Engineer: The target is the lineage-specific thermal regulator protein: MPTKRQDSDRVALLQGTLDLLILKTLVLGPHHGQGMARTIQRQSEDAFSVDHGSLYLALQRLEDKGWITGRWGASENNRRARFYTLTRQGRAQLGEKATEWRKLARAIALILGPELGEAD

The starting nanobody is: QVQLQESGGGLVQAGGSLRLSCAASGYTDSIDMMGWYRQAPGKEREFVAAISSDGRLYYADSVKGRFTISRDNAKNTVYLQMNSLKPEDTAVYYCAAFDFGEYWEEYWGQGTQVTVSS

Computed backbone of the complex, before any changes:
């Protein structure tokens, strides 16, 4: 778990959390894999670090489920990038997963109480 | 410009073992992950196992505890040790290699048949 950044500030990615973050990143439009990893890290203020292998395998799972689709970029002579877009099914899954996450976060906050920020 | 060559497939009885090998050649310095996929007749190709260049291991749930992936960096070769084989492991096994640079690239082998008889 610990990283170069303050070890206590990093959050381990729980199983299934990466899927939610990928779906959310794609709401605004298509992304390629390296761009998604950077977006997740930036928008979480470096709380998350996503290795490319885990991201690639998650993208495969989400595509197999029909929640995202991938296509190759148009570049022919240099490099091709696989860009992913969110499907209608994926938008529905994002909504469900986000709702369940918010319920979990509220339940945990209620149990831990108002002094959590100082205990960190 | 990366070529992958699988070997080690064959026919084995249930409960038996096989070891698959995949040798990479060409411009292999950029390879970030190598692994194995399989495709049974009438099914979609599915992930089996992978190993990243920094040593991280990934396994499909269906093979955890039975299959072990490893690599020999000196030979640019990955191995899949398959133990306690079941008839449902019967498939064509494909080696794959991935370059996770700015634009992600995939390389695939021709596949090797694994048949597990009951």
């Amino acid at each position: 778990m610990p990283t170069k950044r303050q070890d206590s500030d990093r959050v381990a990615l729980l199983q299934g959390t990466l899927d939610l973050l990928i779906l959310k990143t794609l709401v605004l439009g298509p992304h390629h894999g390296q761009g998604m990893a950077r977006t997740i890290q930036r928008q979480s203020e470096d709380a998350f670090s996503v290795d490319h292998g885990s991201l690639y395998l998650a993208l495969q799972r989400l595509e197999d489920k029909g929640w995202i689709t991938g296509r190759w970029g148009a570049s022919e002579n240099n490099r091709r990038a696989r860009f992913y877009t969110l499907t209608r099914q994926g938008r529905a899954q994002l909504g469900e997963k986000a709702t369940e996450w918010r319920k979990l976060a509220r339940a945990i906050a209620l149990i831990l109480g108002p002094e959590l920020g100082e205990a960190d | 410009q990366v070529q992958l060559q699988e070997s080690g497939g064959g026919l084995v009885q249930a409960g038996g073992s096989l070891r698959l090998s995949c040798a990479a050649s060409g411009y292999t310095d950029s390879i970030d992950m190598m692994g194995w996929y399989r495709q049974a007749p009438g099914k979609e190709r599915e992930f089996v196992a992978a190993i990243s260049s920094d040593g991280r291991l990934y396994y499909a749930d269906s093979v955890k505890g039975r299959f072990t992936i490893s690599r020999d960096n000196a030979k640019n070769t990955v191995y899949l040790q398959m133990n306690s084989l079941k008839p449902e492991d019967t498939a064509v096994y494909y080696c794959a290699a991935f370059d996770f640079g700015e634009y992600w690239e995939e390389y695939w082998g021709q596949g090797t048949q694994v048949t597990v008889s009951s």

How does it sit?

Analyst: Mainly against the target's helical stretch from His52 to Gln60, with each chain numbered sequentially. In the binder's CDR3, Phe98, Phe100, Trp104 and Glu106 gather around target Tyr56, while Tyr103 and Glu105 reach the target loop around Arg79. In CDR2, Arg56 and Tyr58 meet target Asp51. The binder's Met33 and framework Phe47 cover target Leu57, and its Tyr37 hydrogen-bonds to Gln60. All structures and binding effects here are computed, not measured.

Engineer: What happens with M33Y and W104P together?

Analyst: Predicted affinity decreases sharply. The binder's Met33 in CDR1 lies against target Gly53 and Leu57, and its Trp104 spans Gly33, His52, Leu55 and Tyr56. The mutant has no reliable pose. Proline removes a broad ring and constrains the backbone, but either mutation could be responsible.

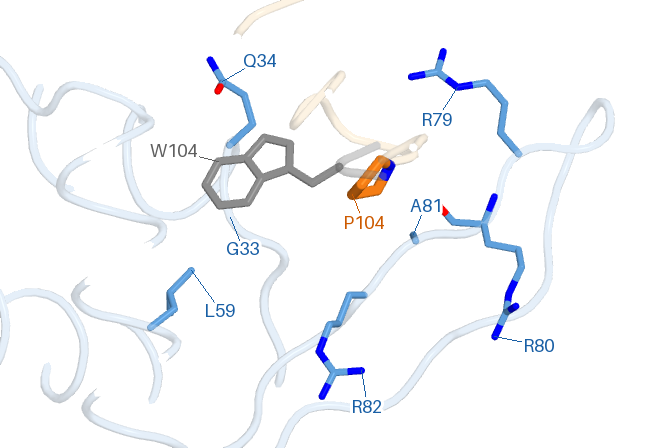
W104P near target Gly33, Gln34 and Leu59, with the old side chain gray, the new one orange and target residues blue. Each close-up shows one of several predicted models, with close polar atoms joined by dashes; only those that persist from model to model count as bonds in the text.

Engineer: And F98W with E106F?

Analyst: That pair is predicted to be very harmful. Both original CDR3 residues touch target Tyr56, and Glu106 hydrogen-bonds to it. Phenylalanine cannot make that bond, and two larger side chains may crowd the site, though no dependable pose emerges to show it.

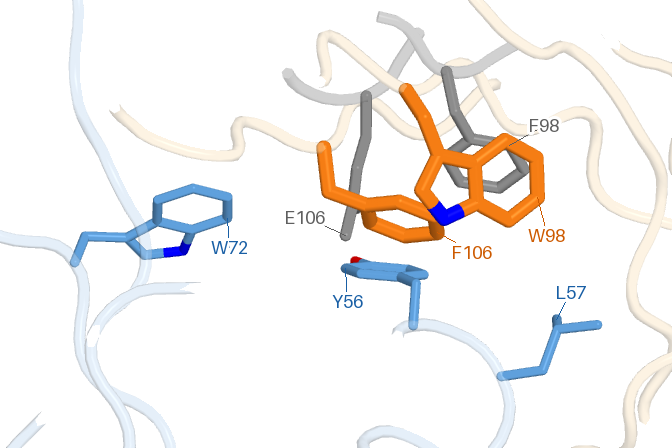
F98W and E106F beside target Tyr56, Leu57 and Trp72.

Engineer: What about M33L alone?

Analyst: It ranks lower, and its placement is uncertain. Leucine is also hydrophobic, but shorter and branched, so it may fit less well over target Gly53 and Leu57 than flexible methionine.

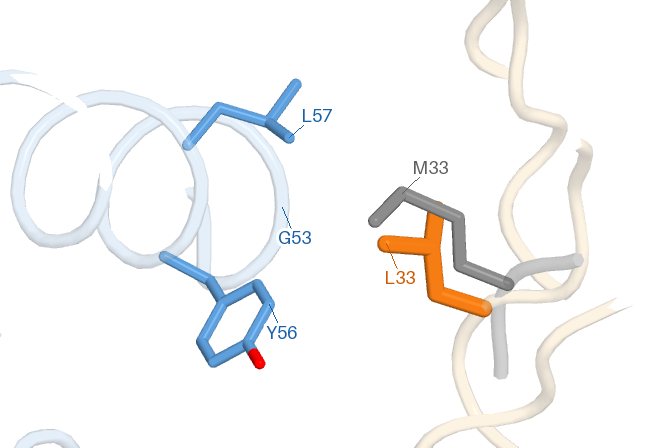
M33L near target Gly53, Tyr56 and Leu57.

Engineer: How do R56N and F98Y fare together?

Analyst: They are predicted to weaken binding. Asparagine cannot keep the binder's salt bridge to target Asp51, and tyrosine adds a hydroxyl to the ring touching target Tyr56. Without a trustworthy pose, this mutant alone cannot tell us which matters.

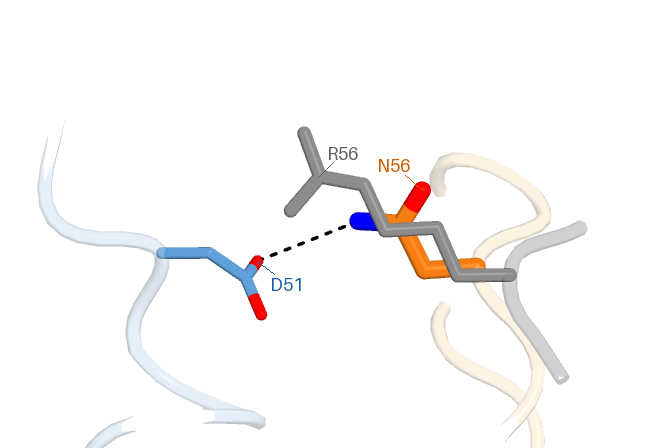
R56N beside target Asp51.

Engineer: Suppose we combine F98E and E106M.

Analyst: The mutant ranks far lower and has no convincing pose. A charge replaces the hydrophobic ring against target Tyr56, and methionine cannot reproduce glutamate's hydrogen bond to it. Either could be costly.

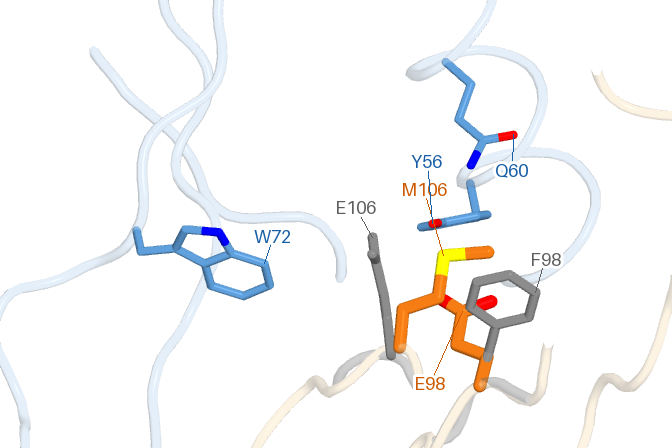
F98E and E106M, overlaid on the earlier design's pose, near target Tyr56, Gln60 and Trp72.

Engineer: What does R56N do by itself?

Analyst: It is predicted to be harmless, with about the same rank. A hydrogen bond to target Asp51 replaces the salt bridge, and binder Tyr103 gains contact with Glu76. The positive charge seems dispensable, which points to F98Y as the likely problem in the earlier pair. The parent sequence stays unchanged.

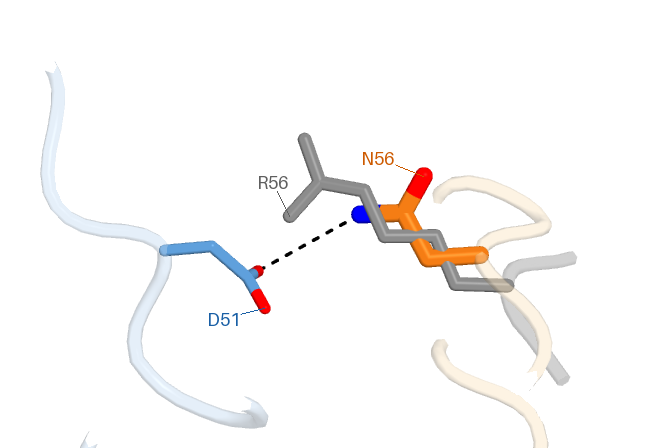
R56N and target Asp51.

Engineer: And F98I?

Analyst: Predicted affinity increases, and this becomes the parent sequence. Isoleucine still rests against target Tyr56, while binder Met33 now reaches that ring too and Trp104 gains a hydrogen bond to Gln34. A smaller hydrophobic side chain may let its neighbours settle more closely.

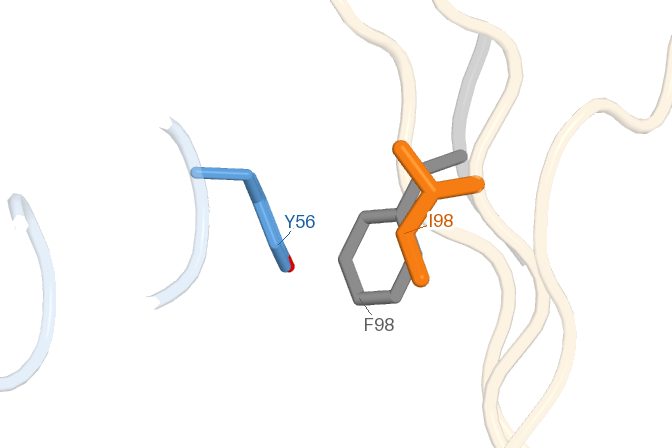
F98I beside target Tyr56.

Engineer: What does W104Q do to that parent sequence?

Analyst: It is predicted to be harmful. Glutamine keeps contact with target Tyr56 but leaves Gly33, Gln34, His52 and Leu55, touching Trp72 and Arg82 and hydrogen-bonding to Tyr84 instead. The pose shifts, and binder Glu102 loses the salt bridge it makes to Arg38 in the parent sequence. The new bonds apparently cannot replace tryptophan's broad surface.

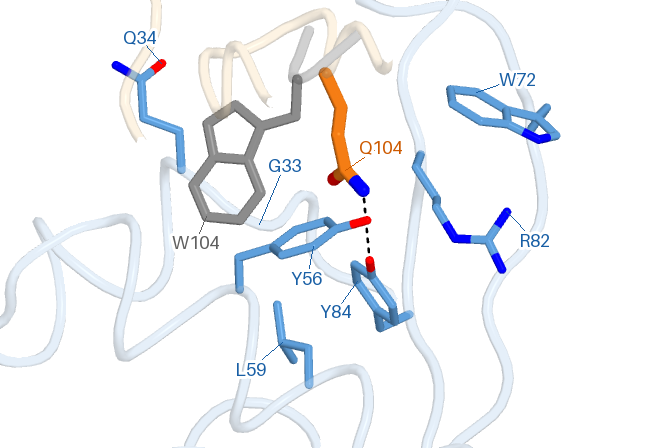
W104Q among target Gly33, Gln34, Tyr56, Trp72, Arg82 and Tyr84.

Engineer: How about R56E with F100Y?

Analyst: Together they are predicted to weaken binding greatly, and no reliable pose remains. Glutamate would put a negative charge by target Asp51, where arginine makes a salt bridge. Tyrosine adds a hydroxyl where binder Phe100 meets His52, Gly53 and Tyr56. Repulsion and crowding are both plausible.

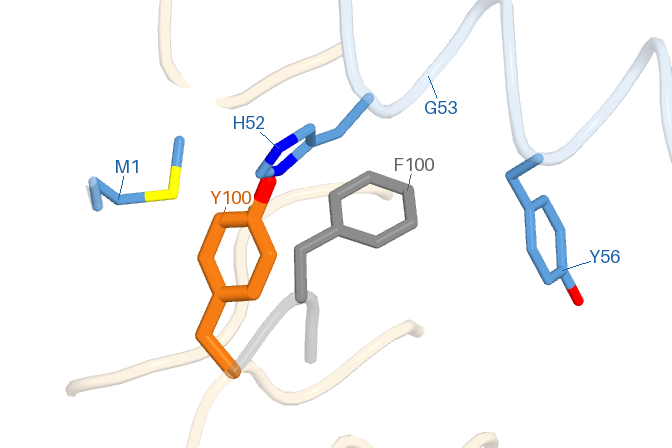
F100Y, overlaid on the earlier design's pose, near target His52, Gly53 and Tyr56.

Engineer: And D54S with R56N?

Analyst: This pair is predicted to be helpful, and both mutations enter the parent sequence. Binder position 54 in CDR2 has no lasting target contact before or after, and Asn56 only grazes Asp51, giving up the salt bridge. The contacts don't explain the gain. R56N alone is neutral on the starting design, but D54S is never tested separately.

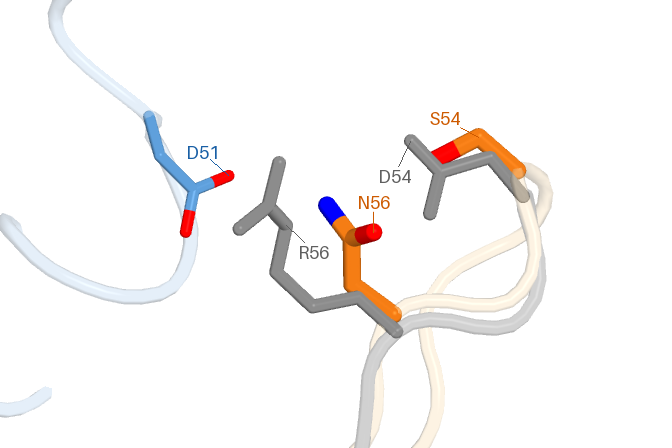
D54S and R56N near target Asp51.

Engineer: What about D99T plus W104M?

Analyst: The mutant ranks much lower, with an unresolved pose. Binder Asp99 has no persistent target contact, whereas methionine gives up Trp104's wide ring and its hydrogen bond to Gln34. That is the more obvious suspect, although Asp99 could help shape CDR3.

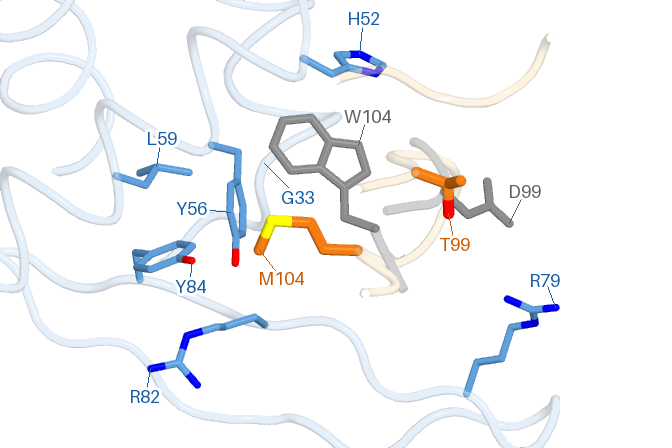
D99T and W104M near target Gly33, His52, Tyr56 and Arg79.

Engineer: How does Y103H compare?

Analyst: Predicted affinity decreases steeply. Like tyrosine, histidine lies against target Arg79 and Arg80, and it adds a hydrogen bond to the Arg80 backbone. However, binder Glu102 loses its links to His32 and Arg38, and Trp104 loses its bond to Gln34. The larger ring may hold these CDR3 neighbours in position.

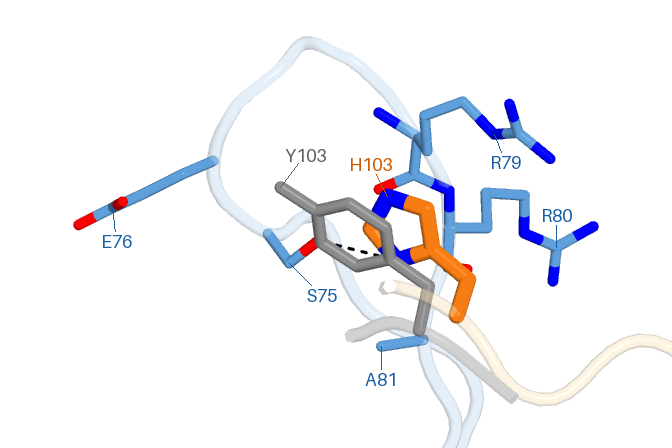
Y103H beside target Glu76, Arg79, Arg80 and Ala81.

Engineer: And W104Y?

Analyst: It is predicted to be very harmful. Tyrosine retains target Gly33 and Tyr56 but loses Gln34, His52 and Leu55. The pose moves, and binder Glu102 again parts from His32 and Arg38. Aromatic character alone seems insufficient without tryptophan's size and shape.

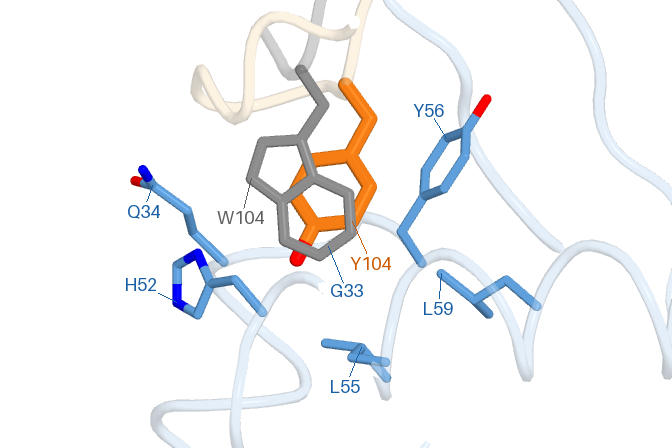
W104Y among target Gly33, Gln34, His52, Leu55 and Tyr56.

Engineer: What happens with F100S?

Analyst: It ranks far below the parent sequence and cannot be placed with confidence. Binder Phe100 covers target His52, Gly53 and Tyr56. Glycine leaves room for a ring to lie close to the helix, and small, polar serine probably leaves that space unfilled.

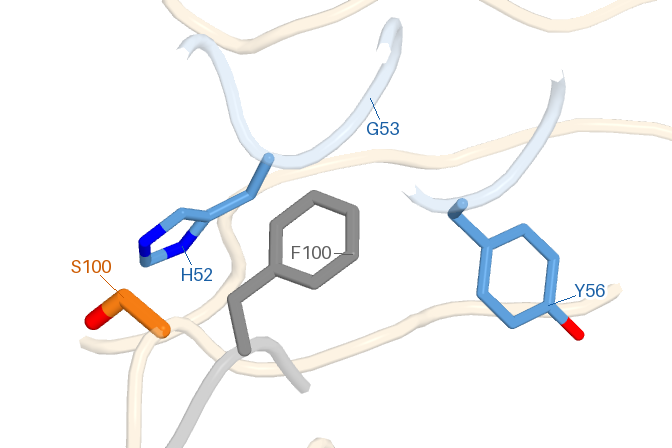
F100S near target His52, Gly53 and Tyr56.

Engineer: Take I98W and E102Y together.

Analyst: They are predicted to weaken binding substantially. Binder Trp98 keeps contact with target Tyr56 and adds a hydrogen bond, but the Met33 contact and Trp104 bond gained with isoleucine disappear. Tyr102 merely touches His32, where glutamate hydrogen-bonds to it and pairs with Arg38. Extra bulk and lost charge may both contribute.

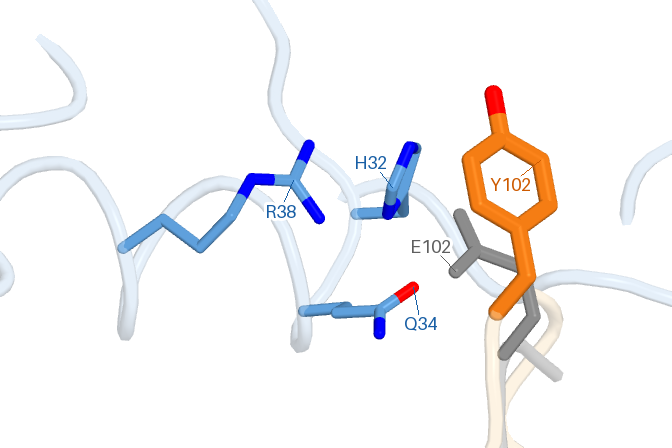
E102Y beside target His32, Gln34 and Arg38.

Engineer: How does W104H fare?

Analyst: Predicted affinity decreases markedly. Histidine keeps target Tyr56 but trades tryptophan's other partners for Trp72, Arg82 and a backbone hydrogen bond with Arg80. In the shifted pose, binder Asp32 gains a bond to His52, but Phe100 leaves Gly53 and Glu102 loses His32 and Arg38. This ring also appears too small to anchor the loop.

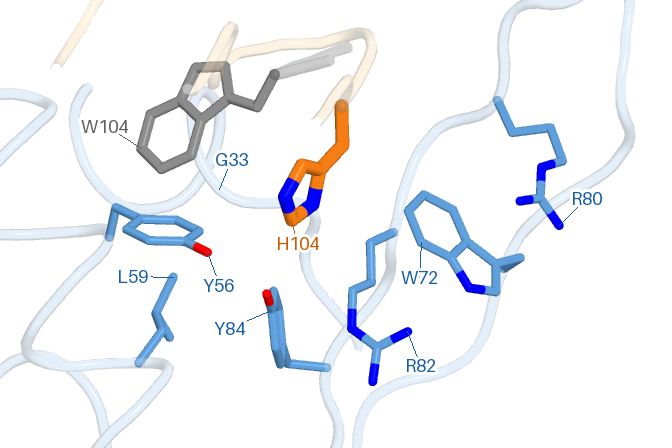
W104H among target Gly33, Tyr56, Trp72, Arg80 and Arg82.

Engineer: And Y103R?

Analyst: That mutant ranks much lower. Arginine leaves target Arg79 and Arg80 for Phe83, and the binder's hydrogen bonds from Glu102 to His32 and Trp104 to Gln34 vanish. Charge repulsion may contribute, but histidine also disturbs those bonds, so losing tyrosine's shape may be the shared cause.

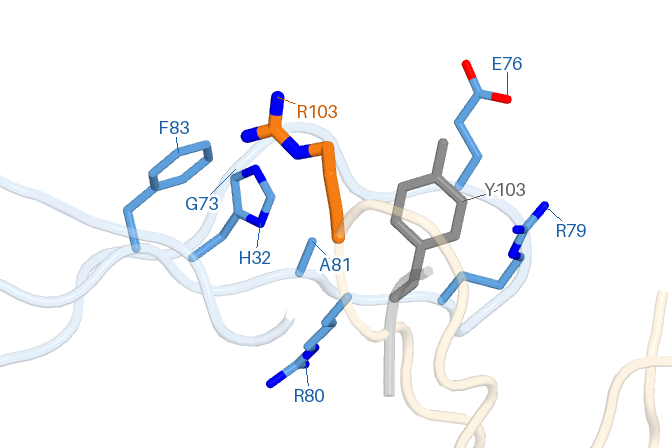
Y103R near target Arg79, Arg80, Ala81 and Phe83.

Engineer: What about F100T?

Analyst: It is predicted to be strongly harmful. Threonine loses target His52, Gly53 and Tyr56 and just brushes Gln34. Binder Asp99 gains a salt bridge to Arg79, but Glu102 and Trp104 lose their bonds to His32, Arg38 and Gln34. As with serine, a short side chain seems unable to replace the ring.

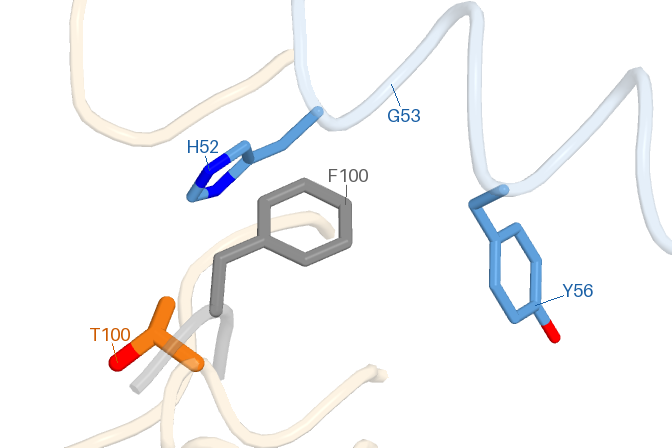
F100T near target His52, Gly53 and Tyr56.

Engineer: And G101D?

Analyst: It is predicted to strengthen binding and is carried forward. Binder Gly101 in CDR3 only skims target Gln34, whereas aspartate forms a salt bridge with Arg79. It likely helps by matching a positive charge on the target without sacrificing an established contact.

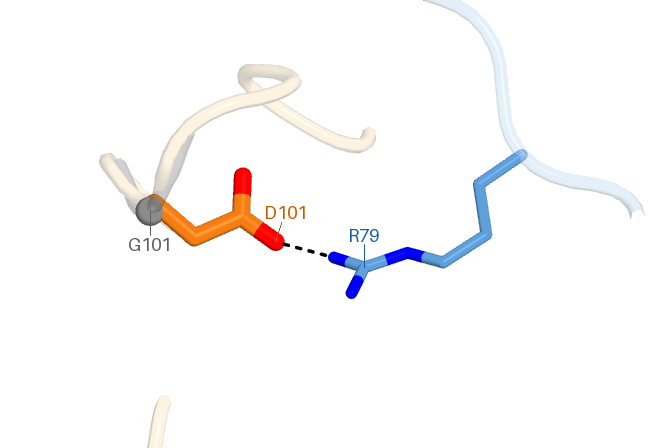
G101D beside target Arg79.

Engineer: Which design is best overall?

Analyst: The one carrying D54S, R56N, F98I and G101D. It ranks far higher than the start, though its predicted interface is only moderately confident. Its sequence is: QVQLQESGGGLVQAGGSLRLSCAASGYTDSIDMMGWYRQAPGKEREFVAAISSSGNLYYADSVKGRFTISRDNAKNTVYLQMNSLKPEDTAVYYCAAIDFDEYWEEYWGQGTQVTVSS

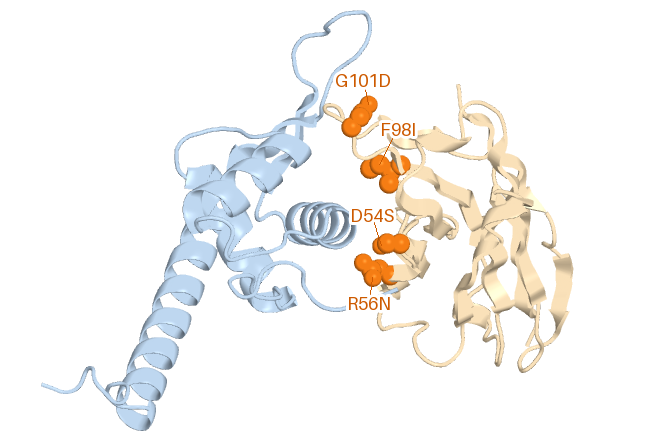
The whole final complex, with the target pale blue, the binder pale orange and side chains that differ from the start as orange spheres.

Engineer: So what does this target want from a binder?

Analyst: The predictions favor a hydrophobic cluster around target Gly53 and Tyr56. On the binder, that means tryptophan at 104, which also hydrogen-bonds to Gln34, phenylalanine at 100, compact isoleucine at 98 and flexible methionine at 33. Tyrosine at 103 suits the target's Arg79 to Ala81 loop.

Around that core, they favor acidic binder residues, with Asp101 and Glu105 facing target Arg79, Glu102 facing His32 and Arg38, and Glu106 hydrogen-bonding to Tyr56. Only Asp101 among these is tested alone. Binder Tyr37, Phe47 and Tyr58 keep their contacts with Gln60, Leu57 and Asp51, respectively, but are never varied. Binder position 56 needs no positive charge, and neutral Ser54 with Asn56 is favored as a pair.

The predictions argue against shrinking the side chains at binder positions 100, 103 or 104, putting arginine at 103 or leucine at 33, and probably against bulky rings at 98. A new hydrogen bond or salt bridge does not appear to compensate for unsettling the rest of CDR3.